# A minibinder against carboxylesterase NlhH

The starting design is a 63-residue minibinder with one helix and four strands, and its target is carboxylesterase NlhH from *Pseudomonas aeruginosa*.

Target sequence: MPACRQALSLGELDEALDGRRLLVAGDSAGGNLAAALCLALRDSGAPSPAAQILLYPLLSAAPSPSRIDCADAPLLGLGDVQACLDAYLPLAALHRQPLALPLEAADFTGLPPAFVAVAEFDPLRDDGERYGAALRAAGGEAGFYPGSGLVHGCLRGHGIDEVEALHEALRRAVQGFLAEDSGER

Starting design: MSYEEIIEKLKELIEKYLKKGKKAIVYFEFLDNKFFFAVFVNGKIEVYIYSKDGELIEKIRED

This is the structural model for those sequences.
Amino acid sequence: MPACRQALSLGELDEALDGRRLLVAGDSAGGNLAAALCLALRDSGAPSPAAQILLYPLLSAAPSPSRIDCADAPLLGLGDVQACLDAYLPLAALHRQPLALPLEAADFTGLPPAFVAVAEFDPLRDDGERYGAALRAAGGEAGFYPGSGLVHGCLRGHGIDEVEALHEALRRAVQGFLAEDSGER
Amino acid sequence: MSYEEIIEKLKELIEKYLKKGKKAIVYFEFLDNKFFFAVFVNGKIEVYIYSKDGELIEKIRED
């Protein structure tokens, strides 16, 4: 079951289907898929989702300060990141391809607005931060949730104030993205 | 199934929903070497589970 089910499955999808709004979302390697899909749709000239929602996403295989600083972080350390890359993208040539690792992209124009959340104690923190920055530098929109006090995979936790705050921020972002074109053209 | 083939399957699924004009959220996870695609539409959840090789293992409807 998706970790964000509570925040994403609330009645934000009501019967008033006045727009063609699709959001893509994911956490960790699922965040990679969401971002990569947006790149693939753009590159093929297909219609884009209304937004991408990226939760502590895996977007690079390159070294980064957070990978070093959080190498021994709880729940996901640097060794776990490498194991995930080996399982998810076993061919080393994929590690340089934007459709496999979105931070390899040379062009961040024409991508959907994003909500990017990272966790402070996470080797992948810089991936999300850099992706949001790249979108903004290209003139796009990227909301950023810094995740102070959070760890990788934190959305699976319950009864923790910092996790509940992230759920609420995510709910507001989803509601905002789904409402943007309703009634406006 | 290569990663590129998985992306192509996802493009086809997304284009289908984009053309239908319905509000939807598609949520992706990779867990235990499987891909999970949760589609939230009209207050319902459908989960598609694919093997790492891209074969559909299971489809779950949650009412």
């Amino acid at each position: 079951m998706p970790a964000c089910r509570q925040a994403l499955s609330l009645g934000e999808l009501d019967e008033a289907l006045d727009g063609r709004r699709l959001l893509v979302a994911g956490d960790s390697a699922g965040g990679n898929l969401a971002a990569a899909l947006c790149l693939a749709l753009r590159d093929s000239g297909a219609p884009s989702p209304a937004a991408q929602i990226l939760l502590y996403p895996l977007l690079s295989a390159a070294p980064s300060p957070s990978r070093i600083d959080c190498a021994d972080a709880p729940l996901l350390g640097l060794g776990d990141v490498q194991a995930c890359l080996d399982a998810y993208l076993p061919l080393a040539a994929l590690h340089r391809q934007p459709l496999a690792l979105p931070l390899e992209a040379a062009d961040f124009t024409g991508l959907p607005p994003a909500f990017v959340a990272v966790a402070e104690f996470d080797p992948l923190r810089d991936d999300g931060e850099r992706y949001g920055a790249a979108l903004r530098a290209a003139g796009g929109e990227a909301g950023f949730y810094p995740g102070s006090g959070l760890v990788h995979g934190c959305l699976r936790g319950h009864g923790i104030d910092e996790v509940e705050a992230l759920h609420e921020a995510l709910r507001r972002a989803v509601q905002g993205f789904l409402a943007e074109d309703s009634g406006e053209r | 199934m290569s990663y590129e083939e998985i992306i192509e399957k996802l493009k086809e699924l997304i284009e289908k929903y984009l053309k239908k004009g319905k509000k939807a959220i598609v949520y992706f996870e990779f867990l235990d070497n499987k891909f999970f695609f949760a589609v939230f539409v009209n207050g319902k959840i459908e989960v598609y589970i694919y093997s790492k090789d891209g074969e559909l293992i299971e489809k779950i409807r949650e009412d």

The binder's first strand pairs through its backbone with the target strand carrying R21, L23 and A25. Its helix lies across a largely nonpolar surface that includes target L22, L33 and L37. All structures and binding effects described here come from computation, with nothing measured.

Each design adds mutations to the reference, the best design so far, and is compared with it. Mutated positions belong to the binder, and the residues they contact belong to the target.

## The paired strand and its neighbours

The first design changes F to K at position 28 and E to D at position 29. F28 rests against target V24, G30, L33, A34 and L37, while E29 forms a salt bridge with R156. Predicted binding is far weaker, and no reliable complex emerges. Burying a charge among nonpolar groups is a likely cause, though the shorter acid may contribute.

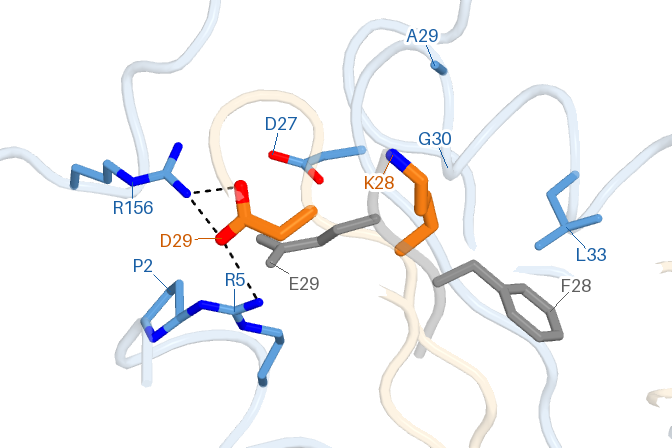
F to K at 28 and E to D at 29 near target D27, L33 and R156, with old side chains gray, new ones orange and target residues blue. Here and below, any dashes link polar atoms that lie close in one sampled model; the description keeps to bonds found in a majority of the models.

The next design pairs F to K at position 28 with F to K at position 30, where the ring touches target A29, A87 and Y88. It scores far below the reference, again without a dependable pose. Lysine probably replaces the packing of these rings poorly.

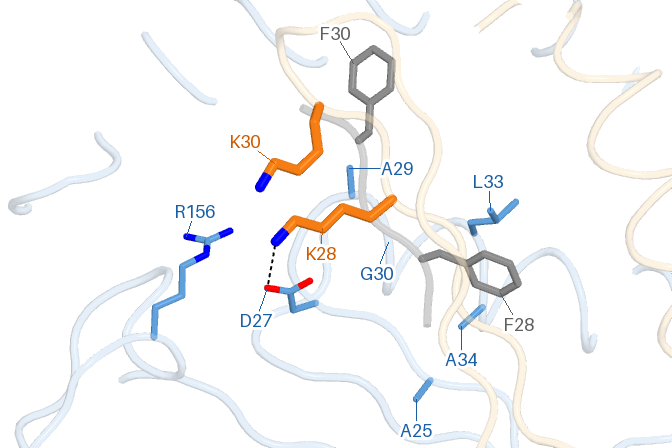
F to K at 28 and 30, with target A29, G30, L33 and A34.

Another design changes V to I at position 26 and Y to F at position 27. V26 pairs with the target backbone. Y27 sits among target P2, C4, L8, A25, G26 and L55 and hydrogen bonds to D27. This design is expected to be a stronger binder and becomes the reference. F27 keeps the ring contacts, and I26 adds one with L22. The hydroxyl appears dispensable, although either mutation could supply the gain.

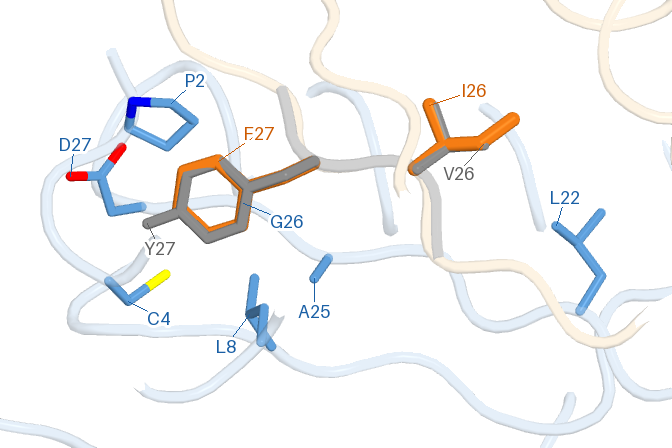
Y to F at 27 and V to I at 26, with target P2, C4, L8, L22 and D27.

Y to M at position 3 comes with F to R at position 28. Y3 hydrogen bonds to target N32, Y88 and the L99 backbone amid several leucines, and F28 still fills the patch by L33. Predicted affinity is much lower, and the binder has no credible placement. A charge at 28 is again suspect, but losing the tyrosine may also matter.

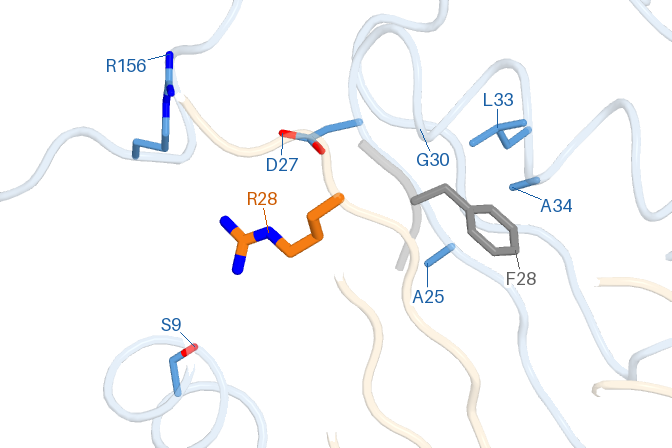
F to R at 28, with target G30, L33 and A34.

Next come F to L at position 27, whose ring spans the pocket from target P2 to L55, and E to M at position 62, which forms a salt bridge with R5. The result is a poorer predicted binder. L27 touches only A25, and M62 finds no lasting partner. Reduced pocket filling and the lost charge pair are both plausible costs.

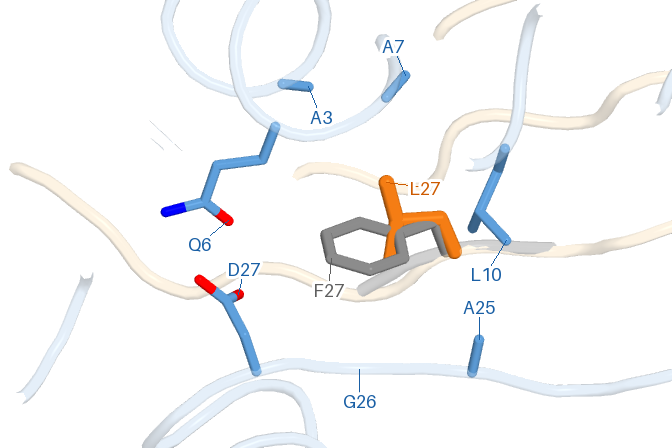
F to L at 27, with target A25, G26 and D27.

The following design changes L to Q at position 10, E to D at 15, F to L at 28 and V to A at 47. L10 and F28 both touch target L33 and L37, E15 grazes A46, and V47 meets M1. It scores below the reference. Q10 loses L33, D15 has no stable contact, and A47 keeps M1. L28 retains the backbone pairing and packing with L33 and A34. Thinner nonpolar coverage may be responsible, but no mutation is isolated.

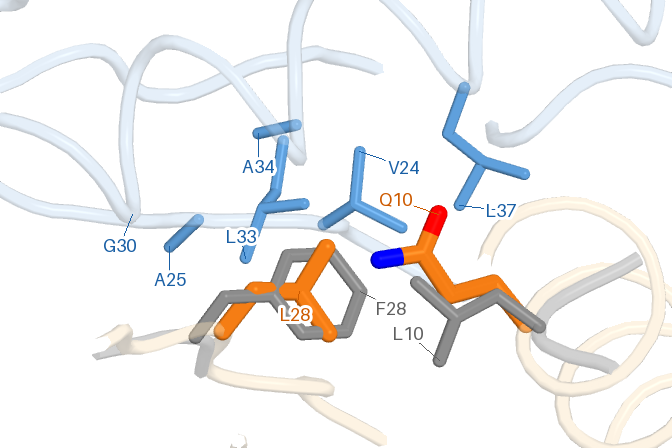
F to L at 28 and L to Q at 10, with target L33, A34 and L37.

K to P at position 23 is then combined with F to V at position 28. K23 touches target L17 and hydrogen bonds to the L178 backbone, and F28 covers the patch from V24 to L37. Predicted binding is stronger, so both mutations are kept. P23 retains L17, while V28 touches G30 and L33 and adds a backbone hydrogen bond to D27. Valine favors strands and may improve the pairing, while proline may stiffen the loop. A large ring at 28 is evidently optional.

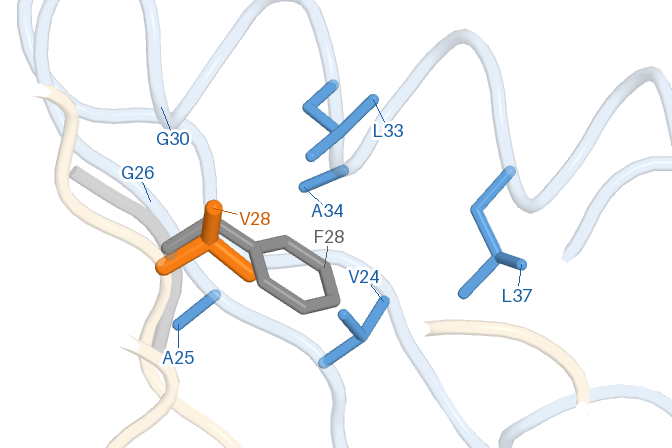
F to V at 28, with target A25, G30 and L33.

## The helix and the adjoining strand

This design changes I to L at position 7, which touches target L33, and D to N at position 63, which has no persistent contact. It scores above the reference and replaces it. L7 reaches L33, A36, L37 and L99, while N63 stays uninvolved. Leucine's wider reach is the likelier explanation, even though binder Y3 loses its hydrogen bonds to N32 and L99.

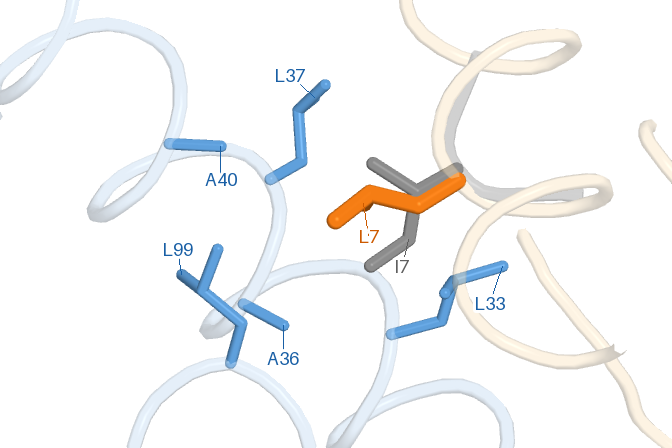
I to L at 7, with target L33, A36, L37 and L99.

I to V at position 14 accompanies A to T at position 24. I14 bridges target L22, V24 and L37, and A24 pairs with the backbone of R21 and L23. Predicted affinity is far lower. V14 reaches only L37, and T24 touches L178 but loses the R21 bond. The shorter side chain at 14 may leave a gap and unsettle the neighbouring strand.

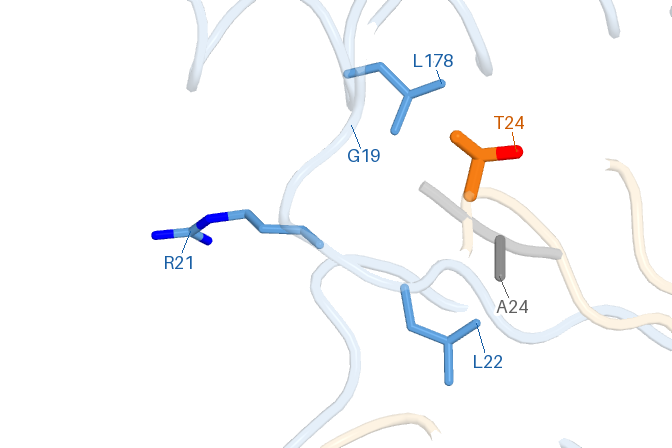
A to T at 24, with target R21, L22 and L178.

A to T at position 24, on the paired strand, is also tried with K to M at position 11, which touches target L37. Predicted binding is about the same, and the reference stands. T24 keeps both backbone partners and touches L22, while M11 extends to A40 and L41. Threonine thus seems tolerable, which points to V14 in the preceding loss.

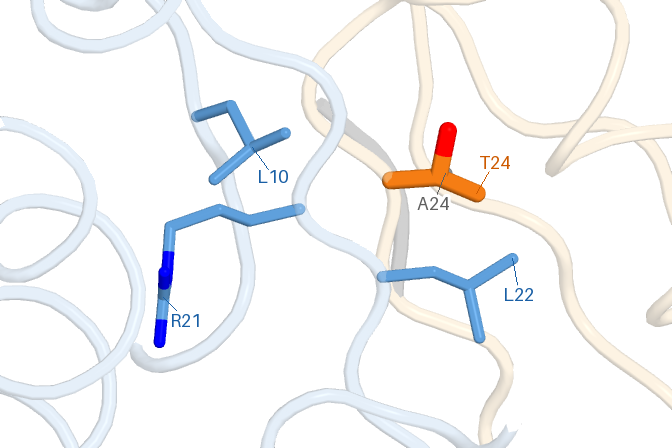
A to T at 24, with target R21 and L22.

The next mutations are Y to W at position 3 and F to K at position 27. Y3 now lies against target L89, L94, L99 and A100 and hydrogen bonds to Q97, while F27 occupies the pocket by C4 and L55. The design is expected to be a weaker binder. W3 gains Y88 but loses L94 and Q97. K27, like leucine earlier, touches only A25, suggesting that this pocket prefers a ring.

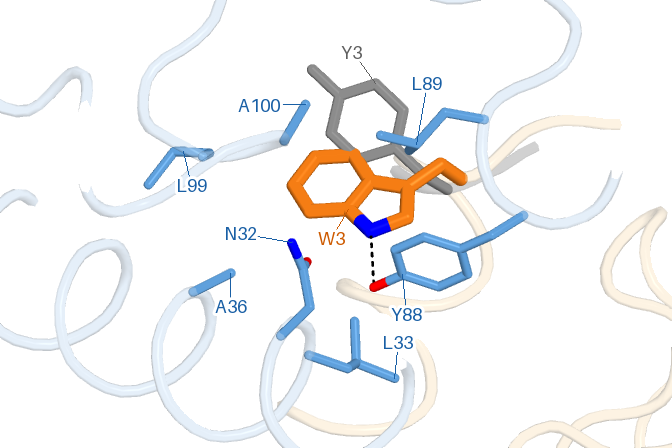
Y to W at 3, with target Y88, L89, L99 and A100.

## The loops and the rim of the interface

Here the mutations are Y to F at position 3, G to S at 21, A to R at 24 and F to R at 37. Y3 lies by target L99, G21 brushes G19 and R20, A24 pairs with the target strand, and F37 touches L33. The design scores far below the reference and yields no trustworthy complex. Arginines beside nonpolar surfaces are plausible culprits, though the mutations cannot be separated.

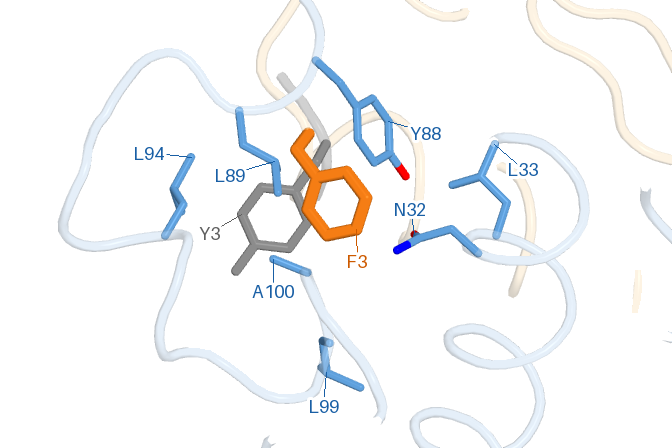
Y to F at 3, with target Y88, L89, L94 and L99.

K to M at position 11, beside target L37, returns with N to D at position 42, which only skims D14. Predicted affinity is essentially unchanged, and neither mutation is kept. M11 again adds A40 and L41, while D42 has no regular partner. The added contacts bring no evident benefit in either pairing.

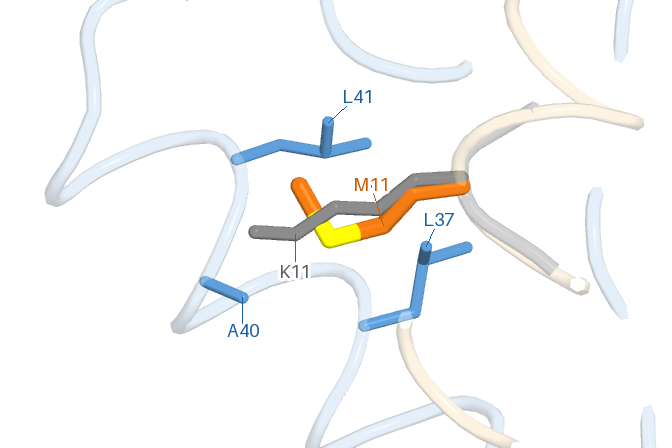
K to M at 11, with target L37, A40 and L41.

Another design changes P to E at position 23, next to target L17, and F to G at position 36, next to P2. It is a much poorer predicted binder, with no well-defined pose. Glycine in a strand may destabilize the binder's fold, and replacing proline may loosen the loop.

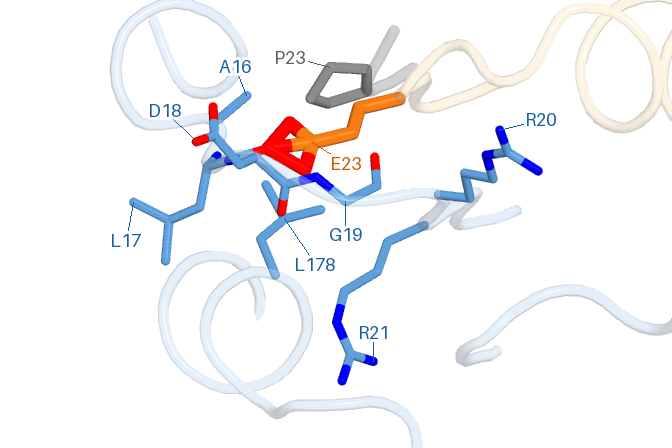
P to E at 23, with target L17, R21 and L178.

M to S at position 1 is joined by A to T at 24, A to N at 38 and E to V at 46. M1 touches target L91 and L94, A24 pairs with R21 and L23, A38 grazes C4, and E46 has no lasting contact. Predicted binding is stronger, and all are kept. S1 largely withdraws, T24 adds L22, N38 meets P2, and V46 stays clear of the target. Binder Y3 regains L33 and its bond to the L99 backbone. The contacts do not single out a cause.

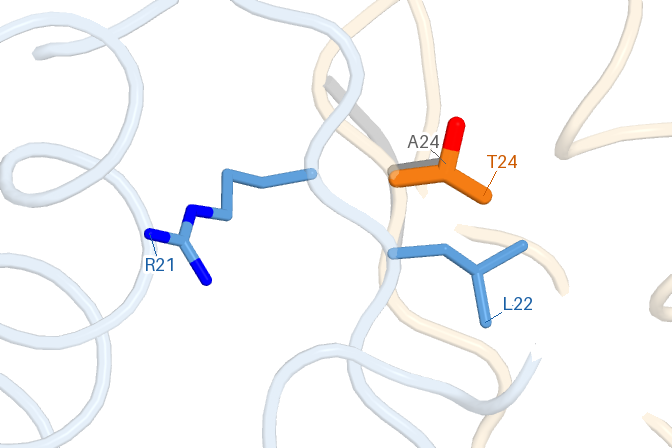
A to T at 24, with target R21 and L22.

## What this target wants from a binder

That last design is the best overall, with a confidently modelled interface and far stronger predicted binding than the start.

Final design: SSYEEILEKLKELIEKYLKKGKPTIIFVEFLDNKFFFNVFVNGKIVVYIYSKDGELIEKIREN

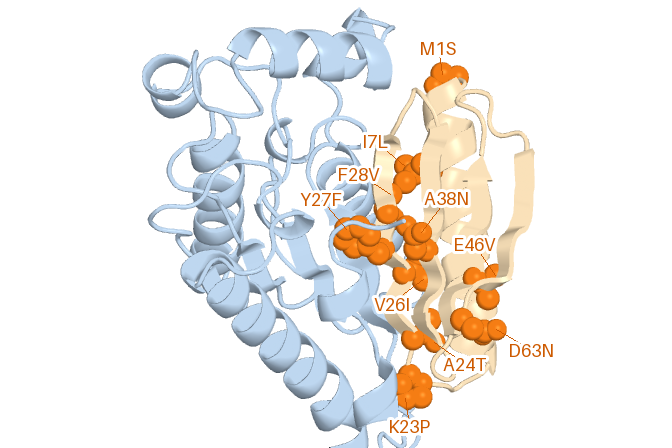
The final complex, with the target pale blue, the binder pale orange and side chains that differ from the start as orange spheres.

The predictions favor backbone pairing through binder positions 24, 26 and 28, flanked by nonpolar packing. Along this strand they favor alanine or threonine at 24, isoleucine at 26, phenylalanine at 27 and a hydrophobic residue such as valine at 28, with proline leading in at 23. On the helix they favor tyrosine at 3, leucine at 7 and 10, and isoleucine at 14, covering target L22, L33, L37 and L99. Position 11 accepts lysine or methionine. The best design also retains rings at 30, 36 and 37, and the salt bridge from binder E62 to target R5.

The predictions argue against positive charges at 24, 27, 28, 30 and 37, a shorter side chain at 14, leucine at 27 and glycine at 36. Because every design combines mutations, these preferences are inferences, best supported at positions 27 and 28, where several replacements can be compared.